The target is an antirestriction protein from Enterobacterales.

Target sequence: MNQTGHPLPADDACRELSALYVSVVPEHERQDFWRRHFGTVPPWLSPELTILSWFSRLYREYSGGYWHFYTLSNGGVFMAPDSQETYDLYCKSNGNRATLGAEAAGIAACLMTYSHLSFVTARGDMAEHYYRLRDYALRHPESRDILNLTD

Starting minibinder sequence: MLSEEEKKKRRELFKELLKIVEKAFKKIRKEFFKLYEKAKNDEEAYEELQKAFNRLLRAEYGVRRFLLEKIAQ

A model of the two together, with the target as the first chain:
């Protein structure tokens, strides 16, 4: 434990988490990631392709690449480009822009996707994906821009 | 300063409200899904429903977070 690091007072004190930890999903576990976390989604929906579609809508220049999958200590999940680029993103639906690093840009696409999945499936577990990732987004160094872009 | 009994009464009040909020949003998500089914062939209507739902989901998150904080004191 970090002797000086502790969470912001009472933002989610009911959970009593001192910090959220992010872990990269190892290469050998990637093939099970989508079934494990999104197995309740109807088989004609692909969460991974939906995230990539949202990312392409936010970033018109997107031309592909490798993405890391991540898990959060609160049970949340997301993916983000394996890149050191910054991304100039535009959300057409709210008119907001942000310049984000790869992790934050991935989080933004995932937040939009989890909101969308919650809408088209009516499932509470998709809403939980959104809630858990939003907790991390609030604590992210780029939080203001992530949340404004996905407003 | 609130007594422990007063704190307990407040905590129970907020827990009750949280249950009401969660139940209400579950019903609203189901109604949005019914409207989604009706709007599948109208892309503009579909997009507006999706935007409305996104705002609703953000509002639910905010209320849940507020109540959870109050329950924890």
């Amino acid at each position: 434990m970090n002797q000086t690091g502790h969470p912001l007072p009472a933002d989610d004190a009911c959970r009593e988490l001192s910090a959220l930890y992010v872990s990269v999903v190892p290469e050998h576990e990637r093939q099970d990631f989508w079934r494990r976390h999104f197995g309740t989604v109807p088989p004609w929906l692909s969460p991974e392709l939906t995230i990539l579609s949202w990312f392409s809508r936010l970033y018109r220049e997107y031309s592909g690449g490798y993405w890391h999958f991540y898990t959060l200590s609160n049970g949340g999940v997301f993916m983000a480009p394996d890149s050191q680029e910054t991304y100039d993103l535009y959300c057409k639906s709210n008119g907001n822009r942000a310049t984000l690093g790869a992790e934050a840009a991935g989080i933004a696409a995932c937040l939009m996707t989890y909101s969308h999945l919650s809408f088209v499936t009516a499932r509470g577990d998709m809403a939980e994906h959104y809630y858990r990732l939003r907790d991390y987004a609030l604590r992210h160094p780029e939080s203001r821009d992530i949340l404004n872009l996905t407003d | 300063m609130l007594s422990e009994e007063e704190k307990k009464k407040r905590r129970e009040l907020f827990k009750e409200l949280l249950k009401i909020v969660e139940k209400a949003f579950k019903k609203i998500r189901k109604e949005f899904f019914k409207l989604y089914e009706k709007a599948k062939n109208d892309e503009e209507a579909y997009e507006e429903l999706q935007k409305a739902f996104n705002r609703l989901l953000r509002a639910e998150y905010g209320v849940r977070r507020f109540l959870l904080e109050k329950i924890a004191q």

All structures and effects on binding described here are computed predictions, not measurements.

Problem: Does Phe53His, in the binder's second helix, impair binding?

Solution: No, it improves predicted binding. Histidine lies against target Ser118 and Phe119, as phenylalanine does, and binder Gln50 and Leu68 gain contacts with target Trp54 and Ala13, respectively. A more polar ring may suit the neighboring serine, though the contacts give no clear cause. This variant becomes the parent sequence.

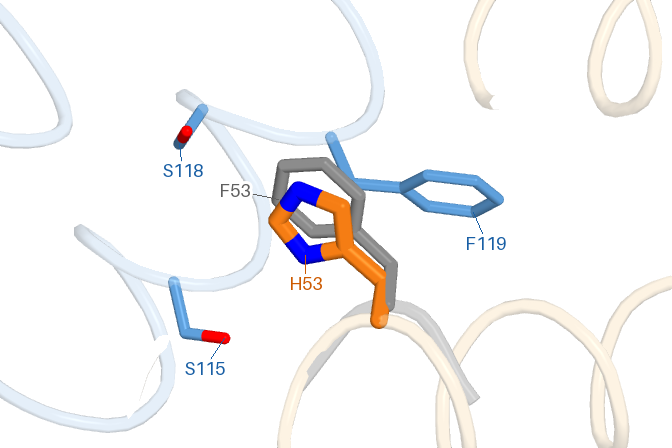
Phe53His, with the old side chain gray, the new one orange, and target Ser115, Ser118 and Phe119 blue. Dashes in these pictures mark polar contacts in a single prediction; a bond that most other predictions lack is treated as absent in the text.

Problem: What's the binding verdict on Phe33His/Tyr61His?

Solution: Indifferent: no real change is predicted. In the first helix, His33 trades packing against target Val120 for a hydrogen bond to its backbone. In the second, His61 loses target Leu138 but adds hydrogen bonds to target Arg134 and the Tyr131 backbone. Gains and losses may cancel, and the parent sequence stays.

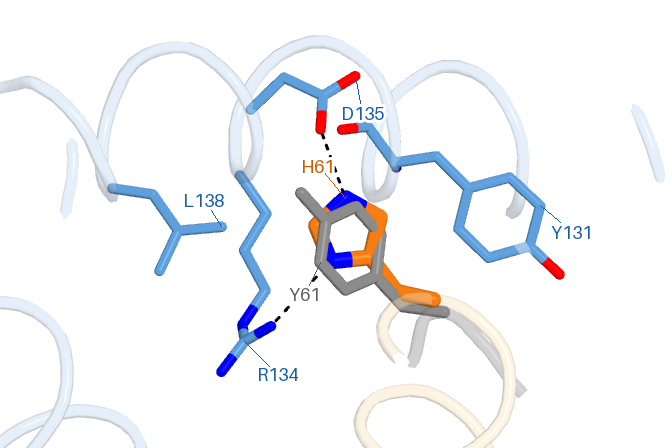
Tyr61His beside target Tyr131, Arg134, Asp135 and Leu138.

Problem: If built, would Arg64His/Glu69Asp beat the parent sequence?

Solution: Probably not; it is predicted to fall far short. Late in the second helix, His64 loses arginine's salt bridge to target Glu128 and only grazes target Tyr131, while the shorter Asp69 loses target Leu17. The missing charge pair is a plausible cause, but neither replacement is isolated.

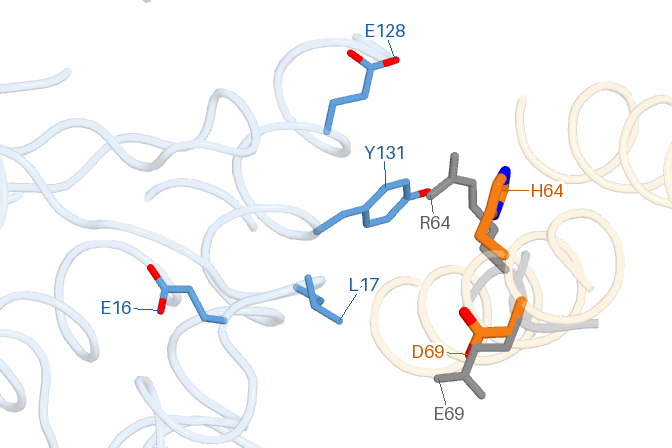
Arg64His/Glu69Asp with target Glu16, Leu17, Glu128 and Tyr131.

Problem: What happens to affinity when Phe33His is introduced alone?

Solution: Predicted affinity falls. His33 still meets target Thr121 and Ala122, but again exchanges packing on target Val120 for a backbone hydrogen bond. This largely nonpolar patch seems to prefer phenylalanine, and Tyr61His may offset the cost in the earlier pair.

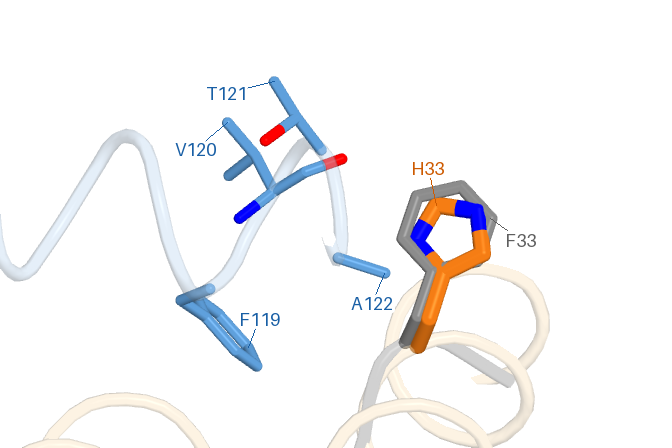
Phe33His beside target Phe119, Val120, Thr121 and Ala122.

Problem: Does Ala72Leu improve complementarity at the interface?

Solution: No, modelled binding worsens. Near the binder's C-terminus, alanine rests on target Cys14, whereas leucine finds no lasting partner, and binder Leu68 loses target Ala13. The larger side chain may keep this end of the helix from settling against the target.

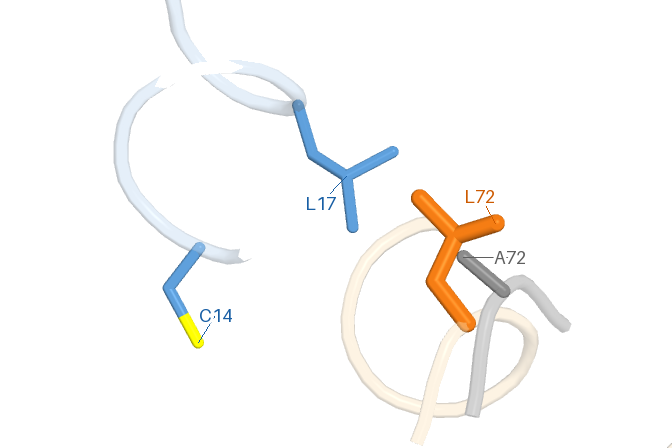
Ala72Leu with target Cys14 and Leu17.

Problem: Does Tyr61Lys compromise binding relative to the parent sequence?

Solution: Yes, severely, according to the prediction. Tyr61 lies against target Tyr131, Arg134, Asp135 and Leu138, and hydrogen-bonds to that aspartate. The variant cannot be placed reliably, so its contacts are unknown. Losing the ring and bringing a positive charge near target Arg134 could both hurt.

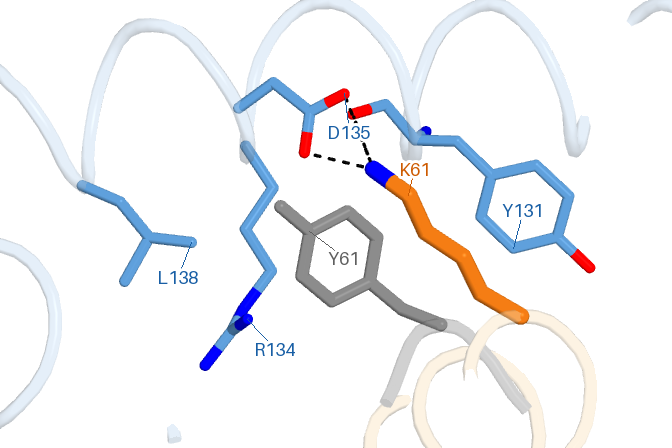
Tyr61Lys with target Tyr131, Arg134, Asp135 and Leu138.

Problem: Does Gln50His, in the second helix, impair binding?

Solution: Yes, predicted binding is greatly impaired. Histidine still touches target Trp54 and Phe119, and rests against target His116 without glutamine's hydrogen bond to it. The binder's far end also loses target Ala13 and Cys14. Histidine may add too little packing to repay the lost bond, though this hardly explains so large a drop.

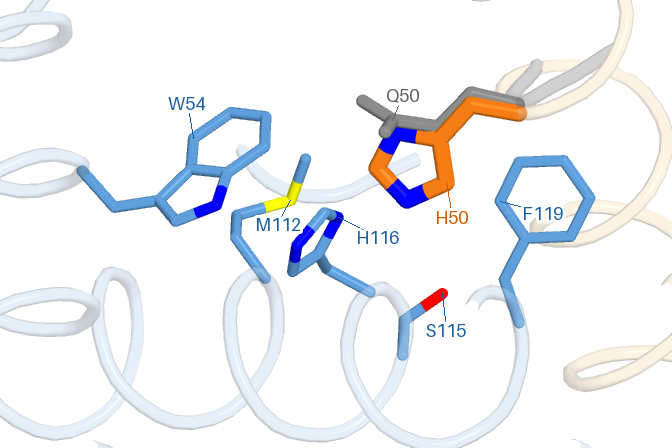
Gln50His among target Trp54, Met112, Ser115, His116 and Phe119.

Problem: What's the binding verdict on Arg64Gln?

Solution: Unfavorable: much weaker binding is expected. No dependable arrangement of the complex emerges, but neutral glutamine cannot reproduce arginine's salt bridge to target Glu128. Together with the earlier His64 variant, this suggests that the site wants a long, positively charged side chain.

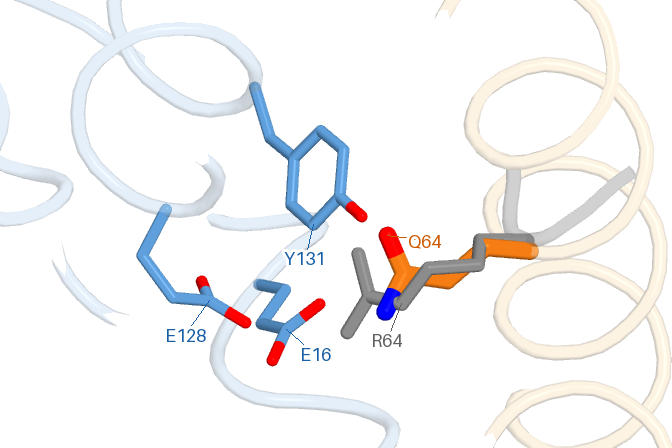
Arg64Gln laid onto the parent sequence's pose, with target Glu16, Glu128 and Tyr131.

Problem: Would a binder carrying Gln50Ser outdo the parent sequence?

Solution: Probably not; its computed binding is weaker. Serine keeps the contact with target Phe119 but loses target Trp54 and the hydrogen bond to target His116. It is probably too short to span this aromatic patch.

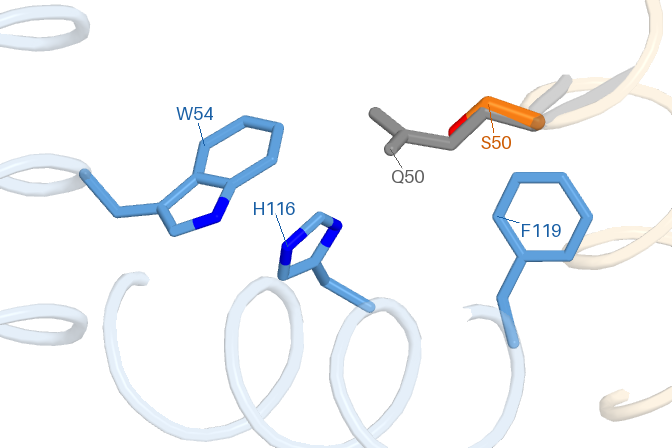
Gln50Ser with target Trp54, His116 and Phe119.

Problem: What happens to affinity with Tyr36Asn/Tyr61Gln?

Solution: Predicted affinity falls sharply. In the first helix, Asn36 retains target Phe119 but gives up target Val120. Gln61 hydrogen-bonds to target Arg134, Asp135 and the Tyr131 backbone, while losing target Leu138. The added bonds apparently cannot make up for two missing aromatic rings, although the blame cannot be divided between the replacements.

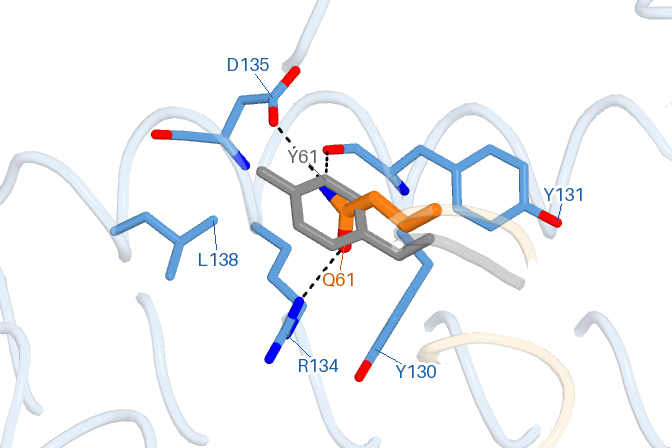
Tyr61Gln beside target Tyr131, Arg134, Asp135 and Leu138.

Problem: Does Arg29Met improve the fit to the target?

Solution: No, modelled binding becomes far worse. Arg29, in the first helix, touches target Ala122 in a loop, and the methionine variant has no trustworthy placement. That modest contact does not explain the size of the loss.

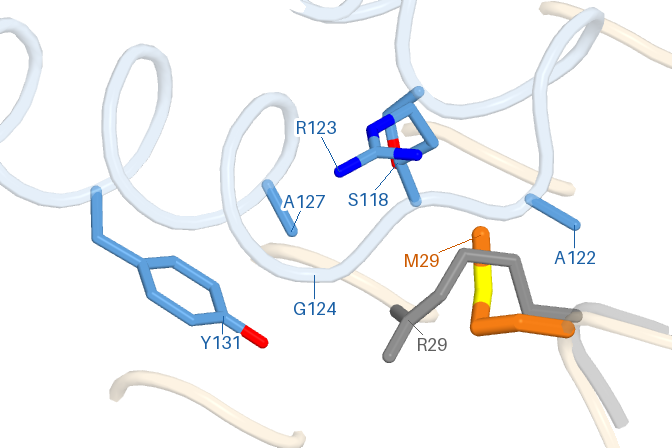
Arg29Met with target Ala122, Arg123, Gly124 and Ala127.

Problem: Does His53Trp/Arg58Tyr compromise binding?

Solution: Yes, a large loss is predicted. Trp53 hydrogen-bonds to target Ser118 and stays against target Phe119. Further along the second helix, Tyr58 gives up arginine's salt bridge to target Asp151, instead meeting target Arg134 and Leu138 and hydrogen-bonding to target Asp135. The binder shifts, pulling its Phe33 off target Thr121 and Ala122 and breaking the bond from its Gln50 to target His116. The new contacts seem to come at the expense of more useful ones.

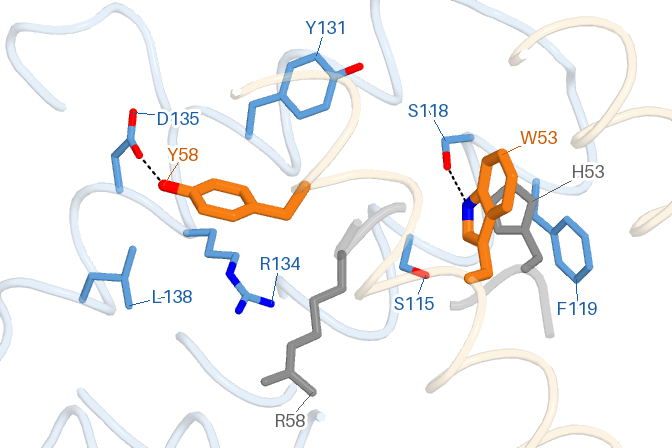
His53Trp/Arg58Tyr with target Ser118, Phe119, Arg134, Asp135 and Leu138.

Problem: Does Phe33Tyr/Arg58Tyr impair binding?

Solution: Yes, predicted binding suffers greatly, and the complex is too uncertain to assign contacts. Tyr33 adds a hydroxyl to the ring that covers target Val120, Thr121 and Ala122 in the parent sequence, and Tyr58 removes the charge paired with target Asp151. Both variants containing Arg58Tyr fare badly, which casts suspicion on it without isolating it.

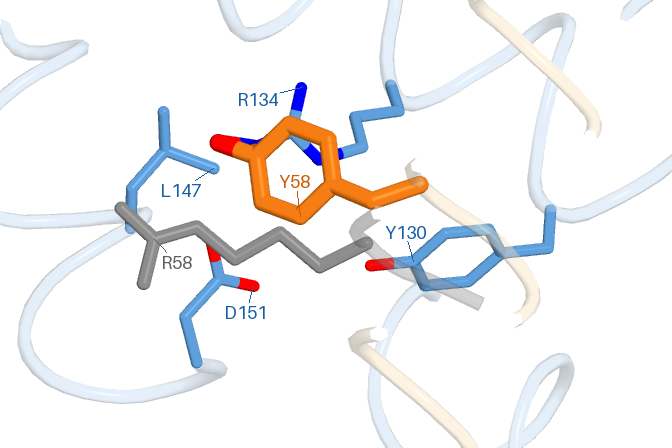
Arg58Tyr with target Tyr130, Arg134, Leu147 and Asp151.

Problem: What's the binding verdict on Asn54Thr, in the second helix?

Solution: Unfavorable: weaker binding is predicted. Asparagine hydrogen-bonds to both target Ser115 and the backbone of target Thr150, while threonine keeps only the serine bond. Its shorter, branched side chain probably cannot bridge the two.

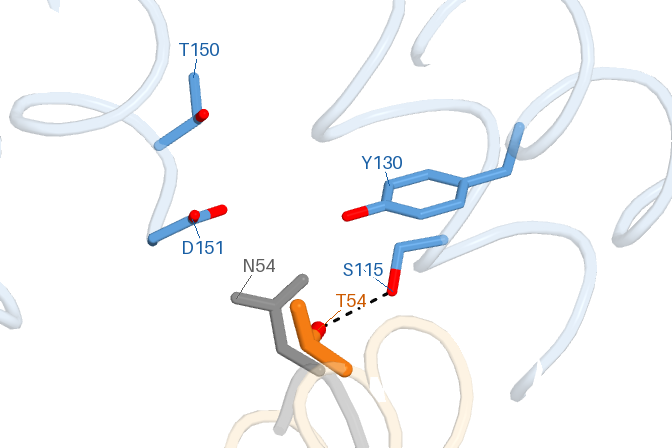
Asn54Thr with target Ser115, Tyr130, Thr150 and Asp151.

Problem: If built, would Asn54His beat the parent sequence?

Solution: Most likely, yes; computed binding improves. Histidine preserves the hydrogen bonds to target Ser115 and Thr150 and adds packing against target Met112. Its ring appears to supply both polar reach and extra surface, even though binder Gln50 loses target Trp54. The parent sequence now carries Phe53His/Asn54His.

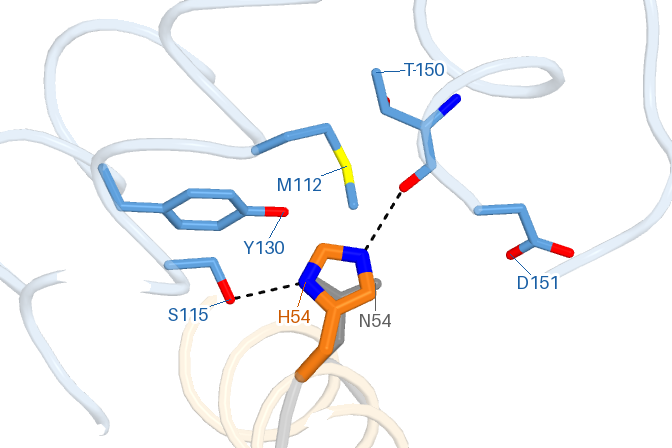
Asn54His with target Met112, Ser115, Tyr130 and Thr150.

Problem: What happens to affinity when Tyr61His alone is added?

Solution: Predicted affinity holds steady. Histidine keeps tyrosine's packing on target Tyr131, Arg134 and Asp135 and its hydrogen bond to the aspartate. New bonds to target Arg134 and the Tyr131 backbone seem to balance the loss of target Leu138. The parent sequence is unchanged.

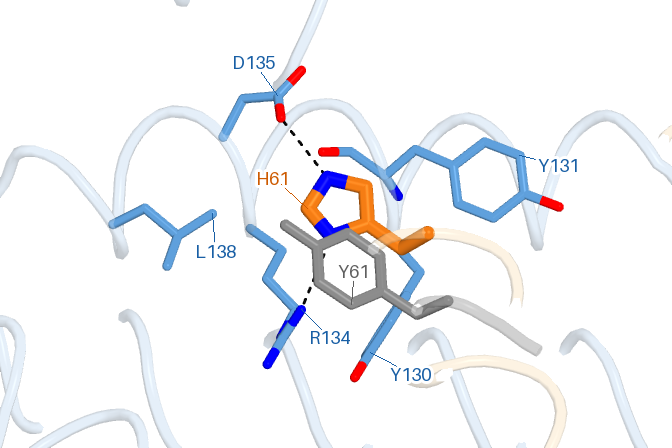
Tyr61His among target Tyr130, Tyr131, Arg134, Asp135 and Leu138.

Problem: Does Gln50Phe/Tyr61His improve complementarity at the interface?

Solution: Yes, modelled binding improves. Phe50 gives up the hydrogen bond to target His116 but spreads across target Trp54, Met112, Ser115, His116 and Phe119, while His61 repeats its hydrogen bonds. Binder Tyr46 also gains target Val120, and binder His54 gains target Tyr130. Because Tyr61His alone changes little, broad nonpolar packing by Phe50 is the likelier source of the gain, though the two may cooperate. Both replacements are kept.

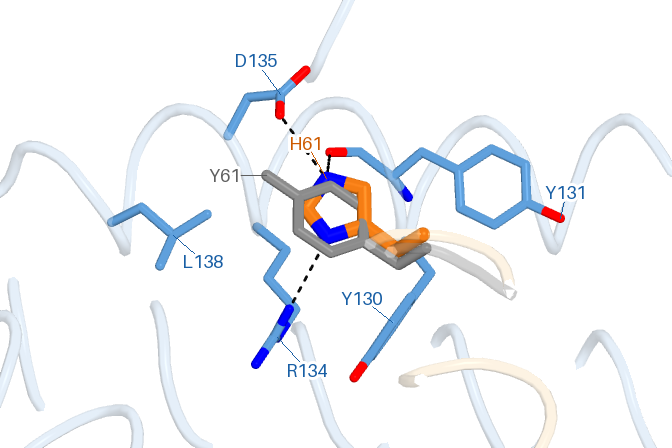
Tyr61His in the paired variant, with target Tyr130, Tyr131, Arg134, Asp135 and Leu138.

The best design overall carries Gln50Phe/Phe53His/Asn54His/Tyr61His. Its interface is modelled with confidence, and it is predicted to bind far better than the starting design.

Final sequence: MLSEEEKKKRRELFKELLKIVEKAFKKIRKEFFKLYEKAKNDEEAYEELFKAHHRLLRAEHGVRRFLLEKIAQ

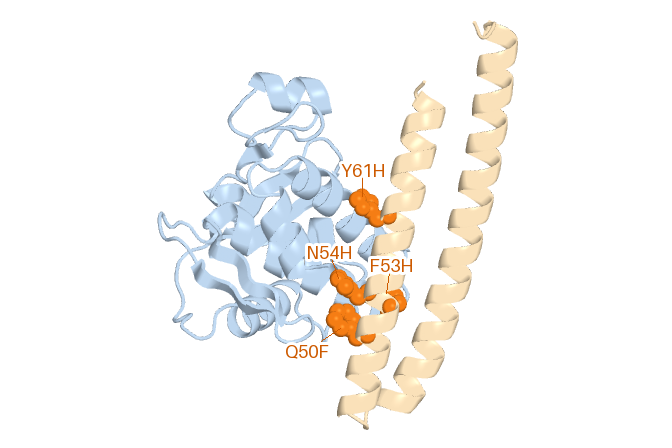
The final complex, with the target pale blue, the binder pale orange and the replaced side chains as orange spheres.

The predictions favor a binder that surrounds target Phe119 and its neighbors with aromatic and nonpolar side chains: Phe32, Phe33 and Tyr36 from the first helix, and Tyr46, Leu49 and Phe50 from the second. They favor histidine at binder position 53, beside target Ser118, and at 54, where it links target Ser115 and Thr150 while touching target Met112. Binder position 61 does best with a ring that can hydrogen-bond to target Asp135, either tyrosine or histidine. They also favor keeping binder Arg64 opposite target Glu128, along with Arg29 and, less certainly, Arg58.

In the binder, the predictions argue against histidine or serine at 50, threonine at 54, lysine at 61, leucine at 72, and histidine at 33 on its own. Tyrosine at 33, asparagine at 36, tryptophan at 53, glutamine at 61 and aspartate at 69 are suspect only as members of poorly performing pairs. Extra hydrogen bonds do not ensure a predicted gain, and the favored variants add packing while preserving most existing contacts.